# Designing a minibinder for rubrerythrin

The target is rubrerythrin: MNIYRCTICGEASIAEKRPSDCPLCGAKKRYIKELEKVKGDDLFVVKKLSDESKKNLLLALNMETYNASFYKCASVNGDVETVKAVFKRLAKVAREHADIARKFLGLDPIILQEEECSLVSAENLQKAAVRCLEAVEFYKKAATEARESKISTFFKAMIDAEEEGGIVAKKMLNSGNQ

The starting binder is: NEEDEEEEELKEEIRKAHERFYRPIQEYIEVKKRGSPGSEEEAERLNEKAFKAYEETQRLRLKLYEFRRRMRRR

In silico complex, binder last:
């Protein structure tokens, strides 16, 4: 048994071998390191954020907060239980993405509100696919604008996580809720 | 009824506060495109304005959350 740490969100994992993705934020295996190789507890400390990164982190925080609120609504409302369970995971992941962004900014913990969503799970999946696509496009642009390695790495890790969320939503739409 | 009207009014306040968040961001993008002298100071000011608007939006969201909790307690 080994101890691994996600370099994106800081979540620890105890496993026989390195996890394929972070169970909290969805960051890919390449961001998960052995505990002794992750030095310090300054994971979210950046001495001087550029104005561009401040703007993009604030936009990310806002987008992920809205997405988490929508996914939470869809996890409770809807007509297909398996889809609602997927939205429960999407809400958790989006909330963690928002939490990372607010930590970089030095802001207080996020507050989610109930957001409107559909009582038809298929409509919620369609909206989720759009939100994930928009997030991918945002994070791609934000990554090219970031000069700080920690910020650029975070934005790049989010591209992969949002791409996976979009693929899941589309698969569930096509399978008729399998 | 009066509780529904109060909730809708608070939702409208949140929408307005959120618009005040986006406006400085849009101005920031335009200022950076121009690149004129003094644009860096203006960009910093616009970021601060967006931060304050985001914090106000969060305060209003907390207020709505507390309102809804009281209504559910009957």
């Amino acid at each position: 048994m080994n101890i691994y740490r996600c370099t994106i969100c800081g979540e620890a994992s105890i496993a026989e071998k390195r996890p394929s993705d972070c169970p909290l934020c969805g960051a890919k295996k390449r961001y998960i390191k052995e505990l002794e190789k992750v030095k310090g507890d300054d994971l979210f400390v950046v001495k001087k954020l550029s104005d561009e990164s401040k703007k993009n982190l604030l936009l990310a925080l806002n987008m992920e907060t809205y997405n988490a609120s929508f996914y939470k609504c869809a996890s409770v409302n809807g007509d297909v239980e398996t889809v609602k369970a997927v939205f429960k995971r999407l809400a958790k992941v989006a909330r963690e993405h928002a939490d990372i962004a607010r930590k970089f900014l030095g802001l207080d913990p996020i507050i989610l509100q109930e957001e409107e969503c559909s009582l038809v799970s298929a409509e919620n999946l369609q909206k989720a696919a759009v939100r994930c696509l928009e997030a991918v496009e945002f994070y791609k642009k934000a990554a090219t604008e970031a000069r700080e390695s920690k910020i650029s790495t975070f934005f790049k890790a989010m591209i992969d996580a949002e791409e996976e969320g979009g693929i899941v939503a589309k698969k569930m739409l096509n399978s008729g809720n399998q | 009824n009066e509780e529904d009207e109060e909730e809708e009014e608070l939702k409208e306040e949140i929408r307005k506060a959120h618009e005040r968040f986006y406006r400085p961001i849009q101005e920031y993008i335009e200022v950076k495109k121009r690149g004129s002298p003094g644009s860096e100071e203006e960009a910093e000011r616009l970021n601060e304005k967006a931060f304050k608007a985001y914090e106000e939006t969060q305060r209003l969201r907390l207020k709505l959350y507390e309102f809804r909790r009281r209504m559910r307690r009957r």

Every structure and every effect on binding here is a computer prediction, not a measurement.

## Helix 2 and the target's leucine patch

Would the binder variant Y54D+E55Y+R61I bind more weakly than the starting design, or more strongly?

Result: Far more weakly, the prediction says. On the binder's helix 2, Y54 rests against target L58, L61 and L107, E55 grazes L107, and R61 hydrogen-bonds to target Y66. The variant has no reliable pose, so its contacts are unknown, though aspartate plausibly suits those greasy leucines poorly. The starting design remains the template, the best design so far and the base for the next variant.

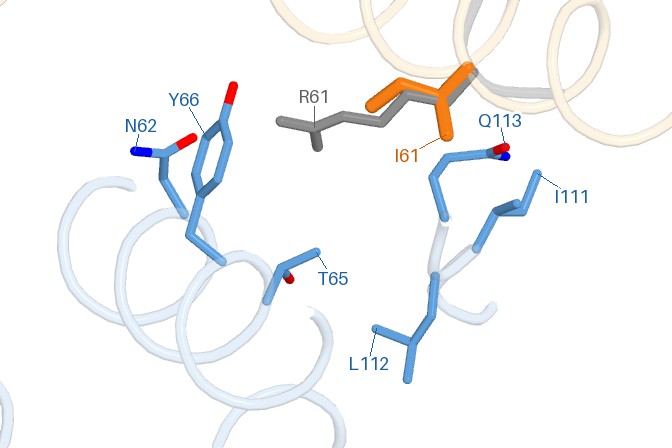
R61I laid onto the template's pose near target Y66 and Q113, with the old side chain gray, the new one orange and target residues blue. Dashes in these pictures mark polar contacts in a single prediction; a bond that most other predictions lack is treated as absent in the text.

Does E40F+Y54F+E55D hurt binding?

Result: No, predicted binding is essentially unchanged. Binder F54 keeps target L58 and L61 and trades L107 for N62, suggesting that the ring matters more than the hydroxyl. Binder positions 40 and 55 make little contact before or after. The template stays.

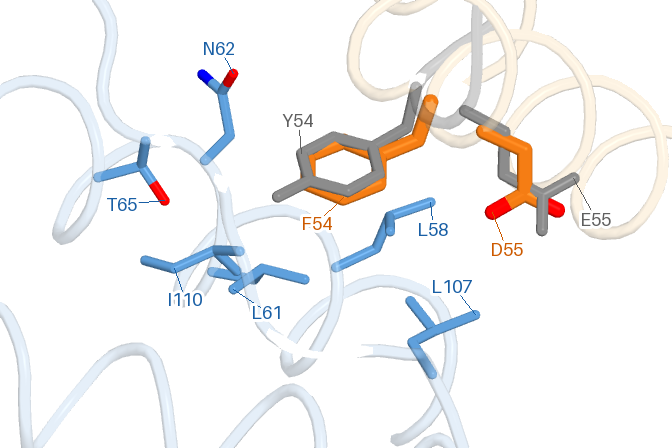
Y54F and E55D near target L58, L61, N62 and L107.

Should Y28N+N47W+R61T be considered a gain-of-binding variant?

Result: No, it is predicted to lose binding. In the template, Y28 on helix 1 lies against target D51, E52 and K55, N47 hydrogen-bonds to the backbone of D51, and R61 meets target Y66 and Q113. The variant cannot be placed with confidence, and no single mutation can be blamed.

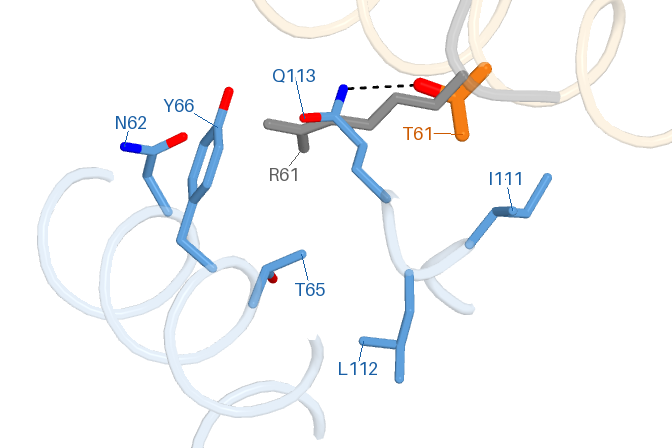
R61T near target Y66, I111 and Q113.

Good or bad for binding: Y28Q+Y54D?

Result: Very bad, as modelled. The binder gives up the rings facing the target's D51 region and leucine patch, and no dependable pose emerges. Both variants containing Y54D fare very poorly, which casts suspicion on it without isolating it.

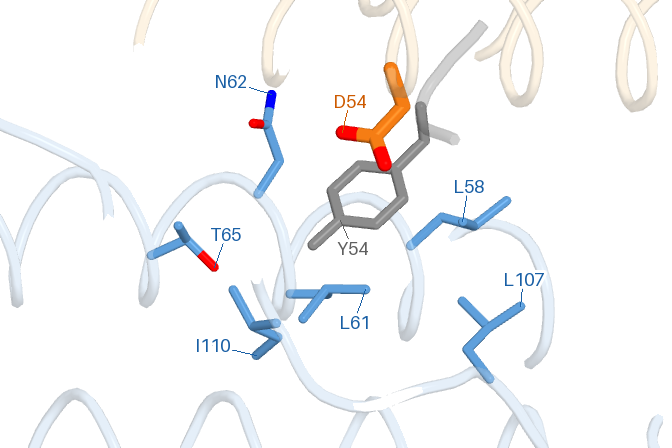
Y54D beside target L58, L61 and L107.

## Around target D51, and the binder's tail

Would N47L be a stronger or a weaker candidate for binding?

Result: Much stronger, by prediction. On helix 2, asparagine's hydrogen bond to the backbone of target D51 gives way to leucine packing against D51, K54 and K55. Lysines have long hydrocarbon stems, which probably make this charged surface a good partner for leucine. Elsewhere, binder R61 gains contact with target I111, and binder Y28 loses its bond to the backbone of target E52. N47L joins the template.

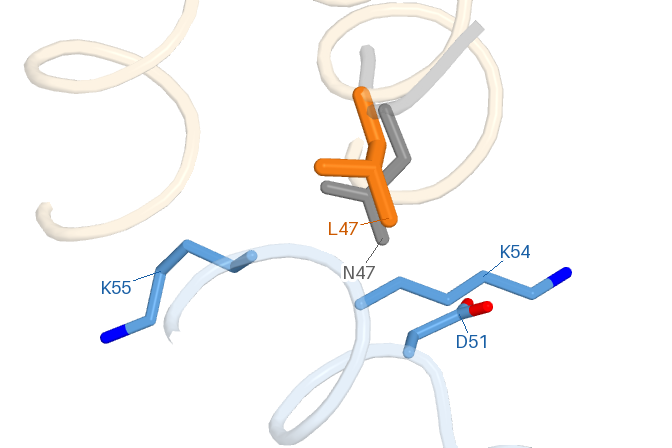
N47L beside target D51, K54 and K55.

Would R74Q bind more weakly than the new template, or more strongly?

Result: Probably neither; the predictions are roughly equal. Neither side chain at the binder's tail makes lasting contact with the target, and the mutation is not kept.

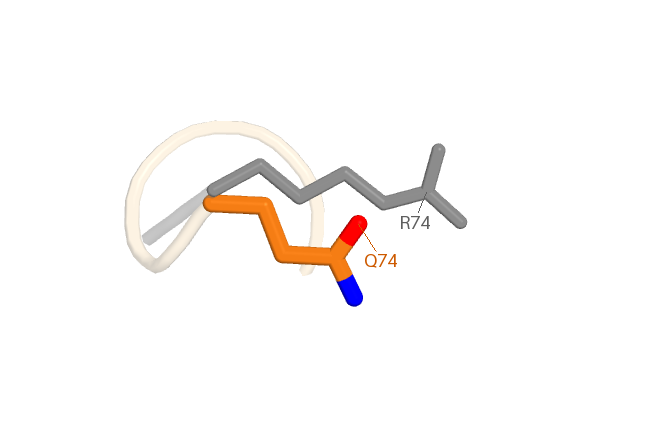
R74Q, with no target residue near enough to draw.

## Helix 1 and the aromatic contacts

Does H18N+Y28F hurt binding?

Result: No, it is predicted to help. Binder N18 keeps histidine's hydrogen bond to target N62 and still leans on Y66, though without bonding to it. Binder F28 still covers target D51 and K55 but lacks the hydroxyl that bonded to E52. Apart from new packing between binder Y22 and target L59, the contacts do little to explain the gain. Both mutations enter the template.

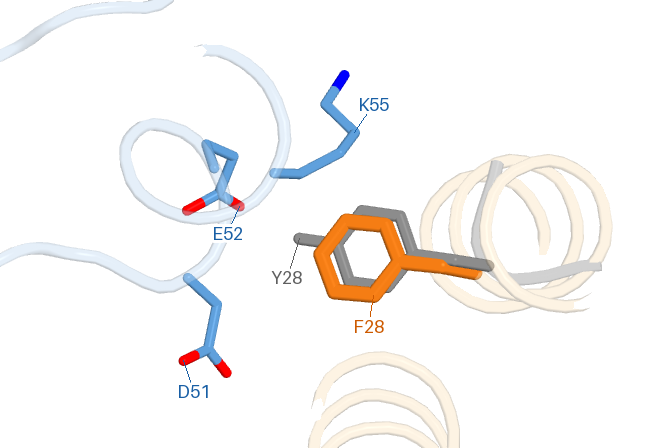
Y28F beside target D51, E52 and K55.

Should the reversal F28Y be considered a gain-of-binding variant?

Result: No, it is computed to be neutral. The hydrogen bond to target E52 returns without evident benefit, which points to H18N as the likelier source of the previous gain. The template keeps F28.

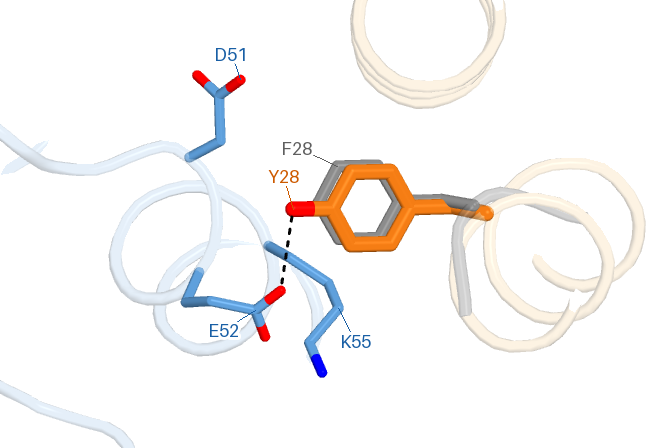
F28Y beside target D51, E52 and K55.

Good or bad for binding: F51D?

Result: Bad, with a large predicted loss. Binder F51, on helix 2, nestles among target K54, L58, L105 and L107. Aspartate only brushes L58 and L107, and binder Y54 loses L58 too. A short, charged side chain probably leaves this hydrophobic patch poorly covered.

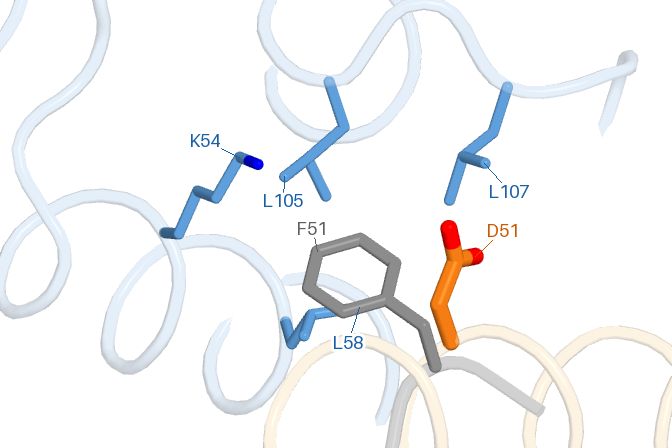
F51D among target K54, L58, L105 and L107.

Would F28P+L62K be a stronger or a weaker candidate?

Result: Far weaker, according to the model. Binder position 28 loses its hold on target D51 and K55, while K62 only skims target I111, where leucine had packed. Proline may also distort helix 1, though the two mutations' effects cannot be separated.

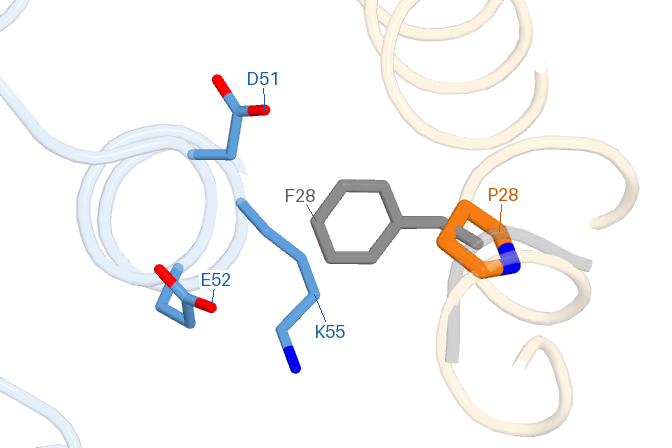
F28P near target D51, E52 and K55.

Would F51E bind more weakly than the template, or more strongly?

Result: Probably neither; predicted binding is about equal. One carbon longer than aspartate, glutamate packs against target L58 and L107 and forms a salt bridge with K54. Among other shifts, binder K32 pairs with target D51. The extra reach and new charge pairs may offset the missing ring. The template keeps F51.

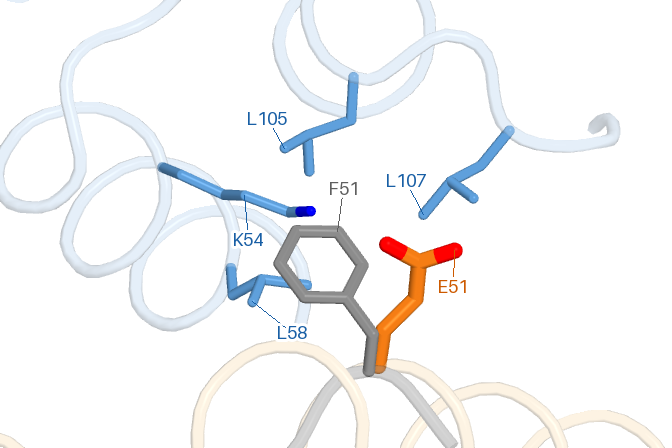
F51E among target K54, L58, L105 and L107.

Does F28Y+Y54I+L62R hurt binding?

Result: Yes, it hurts predicted binding. Binder I54 touches target L58 and N62 but loses L61 and L107. Binder Y28 adds hydrogen bonds to target D51 and E52, and R62 retains leucine's contact with target I111. Since F28Y alone is neutral, the lost ring at 54 or the new charge at 62 is the likelier cause.

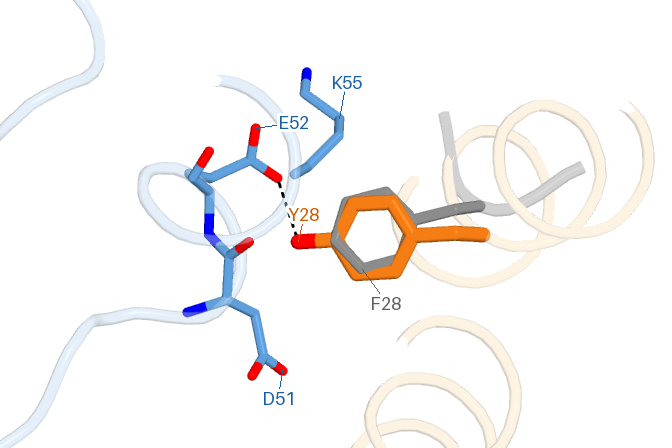
F28Y with target D51, E52 and K55.

## The target's loop, Y66 and the charged edges

Should K11R be considered a gain-of-binding variant?

Result: No, the expected effect is neutral. On binder helix 1, arginine reaches the backbone of target E114, where lysine had no stable contact. An exposed hydrogen bond competes with water and may add little. The template is unchanged.

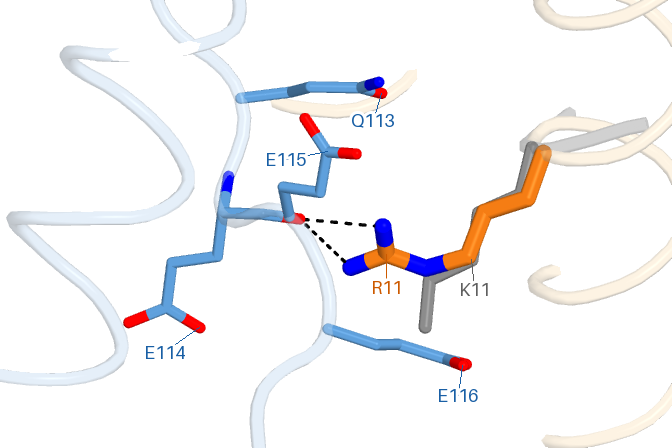
K11R near target Q113, E114, E115 and E116.

Good or bad for binding: Q58T?

Result: Neither, in the prediction. Binder Q58 hydrogen-bonds to the backbone of target I111, which the shorter threonine hardly reaches. Binder R61 also loses its bond to target Y66, so neither bond appears essential. Q58 stays.

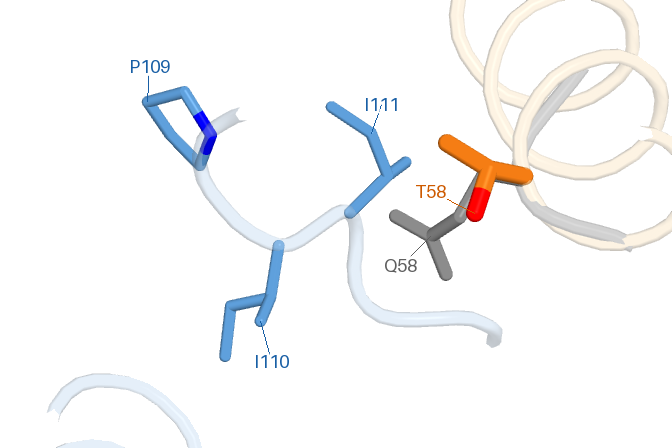
Q58T beside target P109, I110 and I111.

Would L62N+L64M be a stronger or a weaker candidate?

Result: Neither; modelled binding seems equivalent. Binder N62 lies against target I111 as leucine did, and binder M64 turns a glancing contact with target Q113 into packing. This edge seems tolerant, and neither mutation is kept.

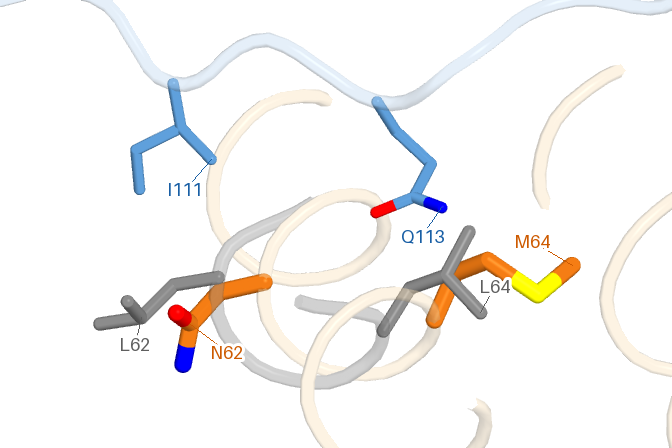
L62N and L64M near target I111 and Q113.

Would E44K+T57I+R61A bind more weakly than the template, or more strongly?

Result: More strongly, the model predicts. At binder position 44, lysine replaces a like charge near target D51 with a salt bridge. Binder I57 newly grazes target N62, Y66 and Q113, while A61 trades arginine's packing and Y66 hydrogen bond for light contact with the target's loop. Binder N18 now bonds to Y66 instead. The charge swap is an appealing explanation, but no variant isolates it. All three mutations join the template.

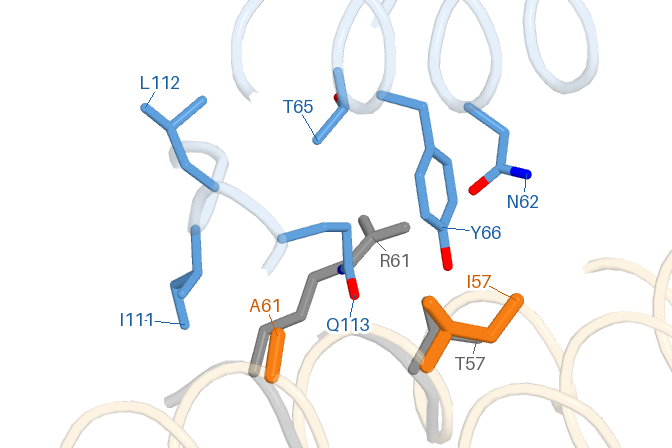
R61A and T57I near target N62, Y66, I111 and Q113.

Does I14S+N18E hurt binding?

Result: Yes, predicted binding falls sharply. In the template, I14 sits lightly against target Y66 and Q113, and N18 hydrogen-bonds to target N62 and Y66. Glutamate's charged side chain cannot donate hydrogen bonds as asparagine's can, but with two mutations and no trustworthy pose, that explanation is tentative. Neither is kept.

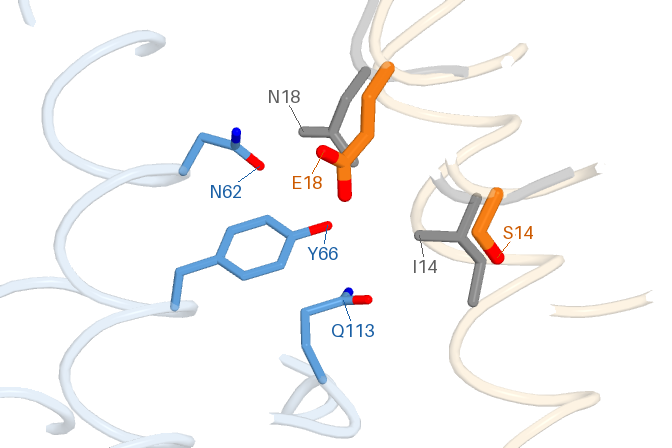
N18E and I14S laid onto the template's pose near target N62, Y66 and Q113.

## The whole interface

The best design carries H18N+Y28F+E44K+N47L+T57I+R61A. Its interface is modelled with confidence, and it is predicted to bind far better than the starting design.

Its sequence is: NEEDEEEEELKEEIRKANERFYRPIQEFIEVKKRGSPGSEEEAKRLLEKAFKAYEEIQRLALKLYEFRRRMRRR

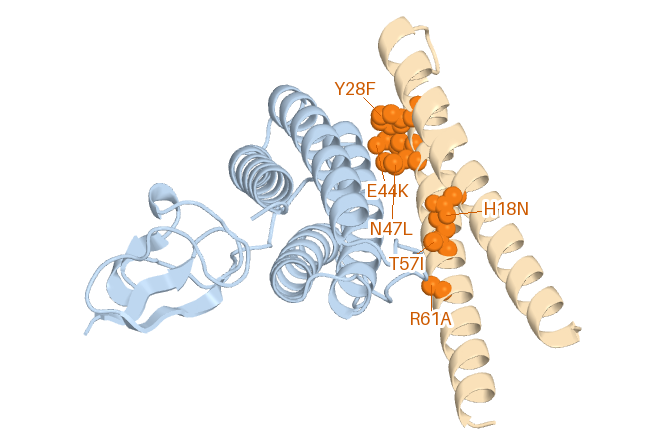
The final complex, with the target pale blue, the binder pale orange and side chains that differ from the start as orange spheres.

The predictions favor a binder that covers the target's leucines and lysine stems with hydrophobic side chains. The clearest gain is leucine at binder position 47. Position 51 needs reach, with phenylalanine and glutamate both serving, while 28 and 54 seem to suit either phenylalanine or tyrosine. Binder F21, Y22 and I25 also carry the interface around target L59, though no variant tests them.

Around that core, the predictions favor asparagine at binder position 18, facing target N62 and Y66, and the combination of binder K44, I57 and A61, with the lysine opposite target D51. Extra hydrogen bonds from binder positions 11 and 28 bring no evident reward.

The clearest thing to avoid is aspartate at binder position 51. Aspartate or isoleucine at 54, proline at 28 and glutamate at 18 also look unfavorable, though each appears only alongside other mutations.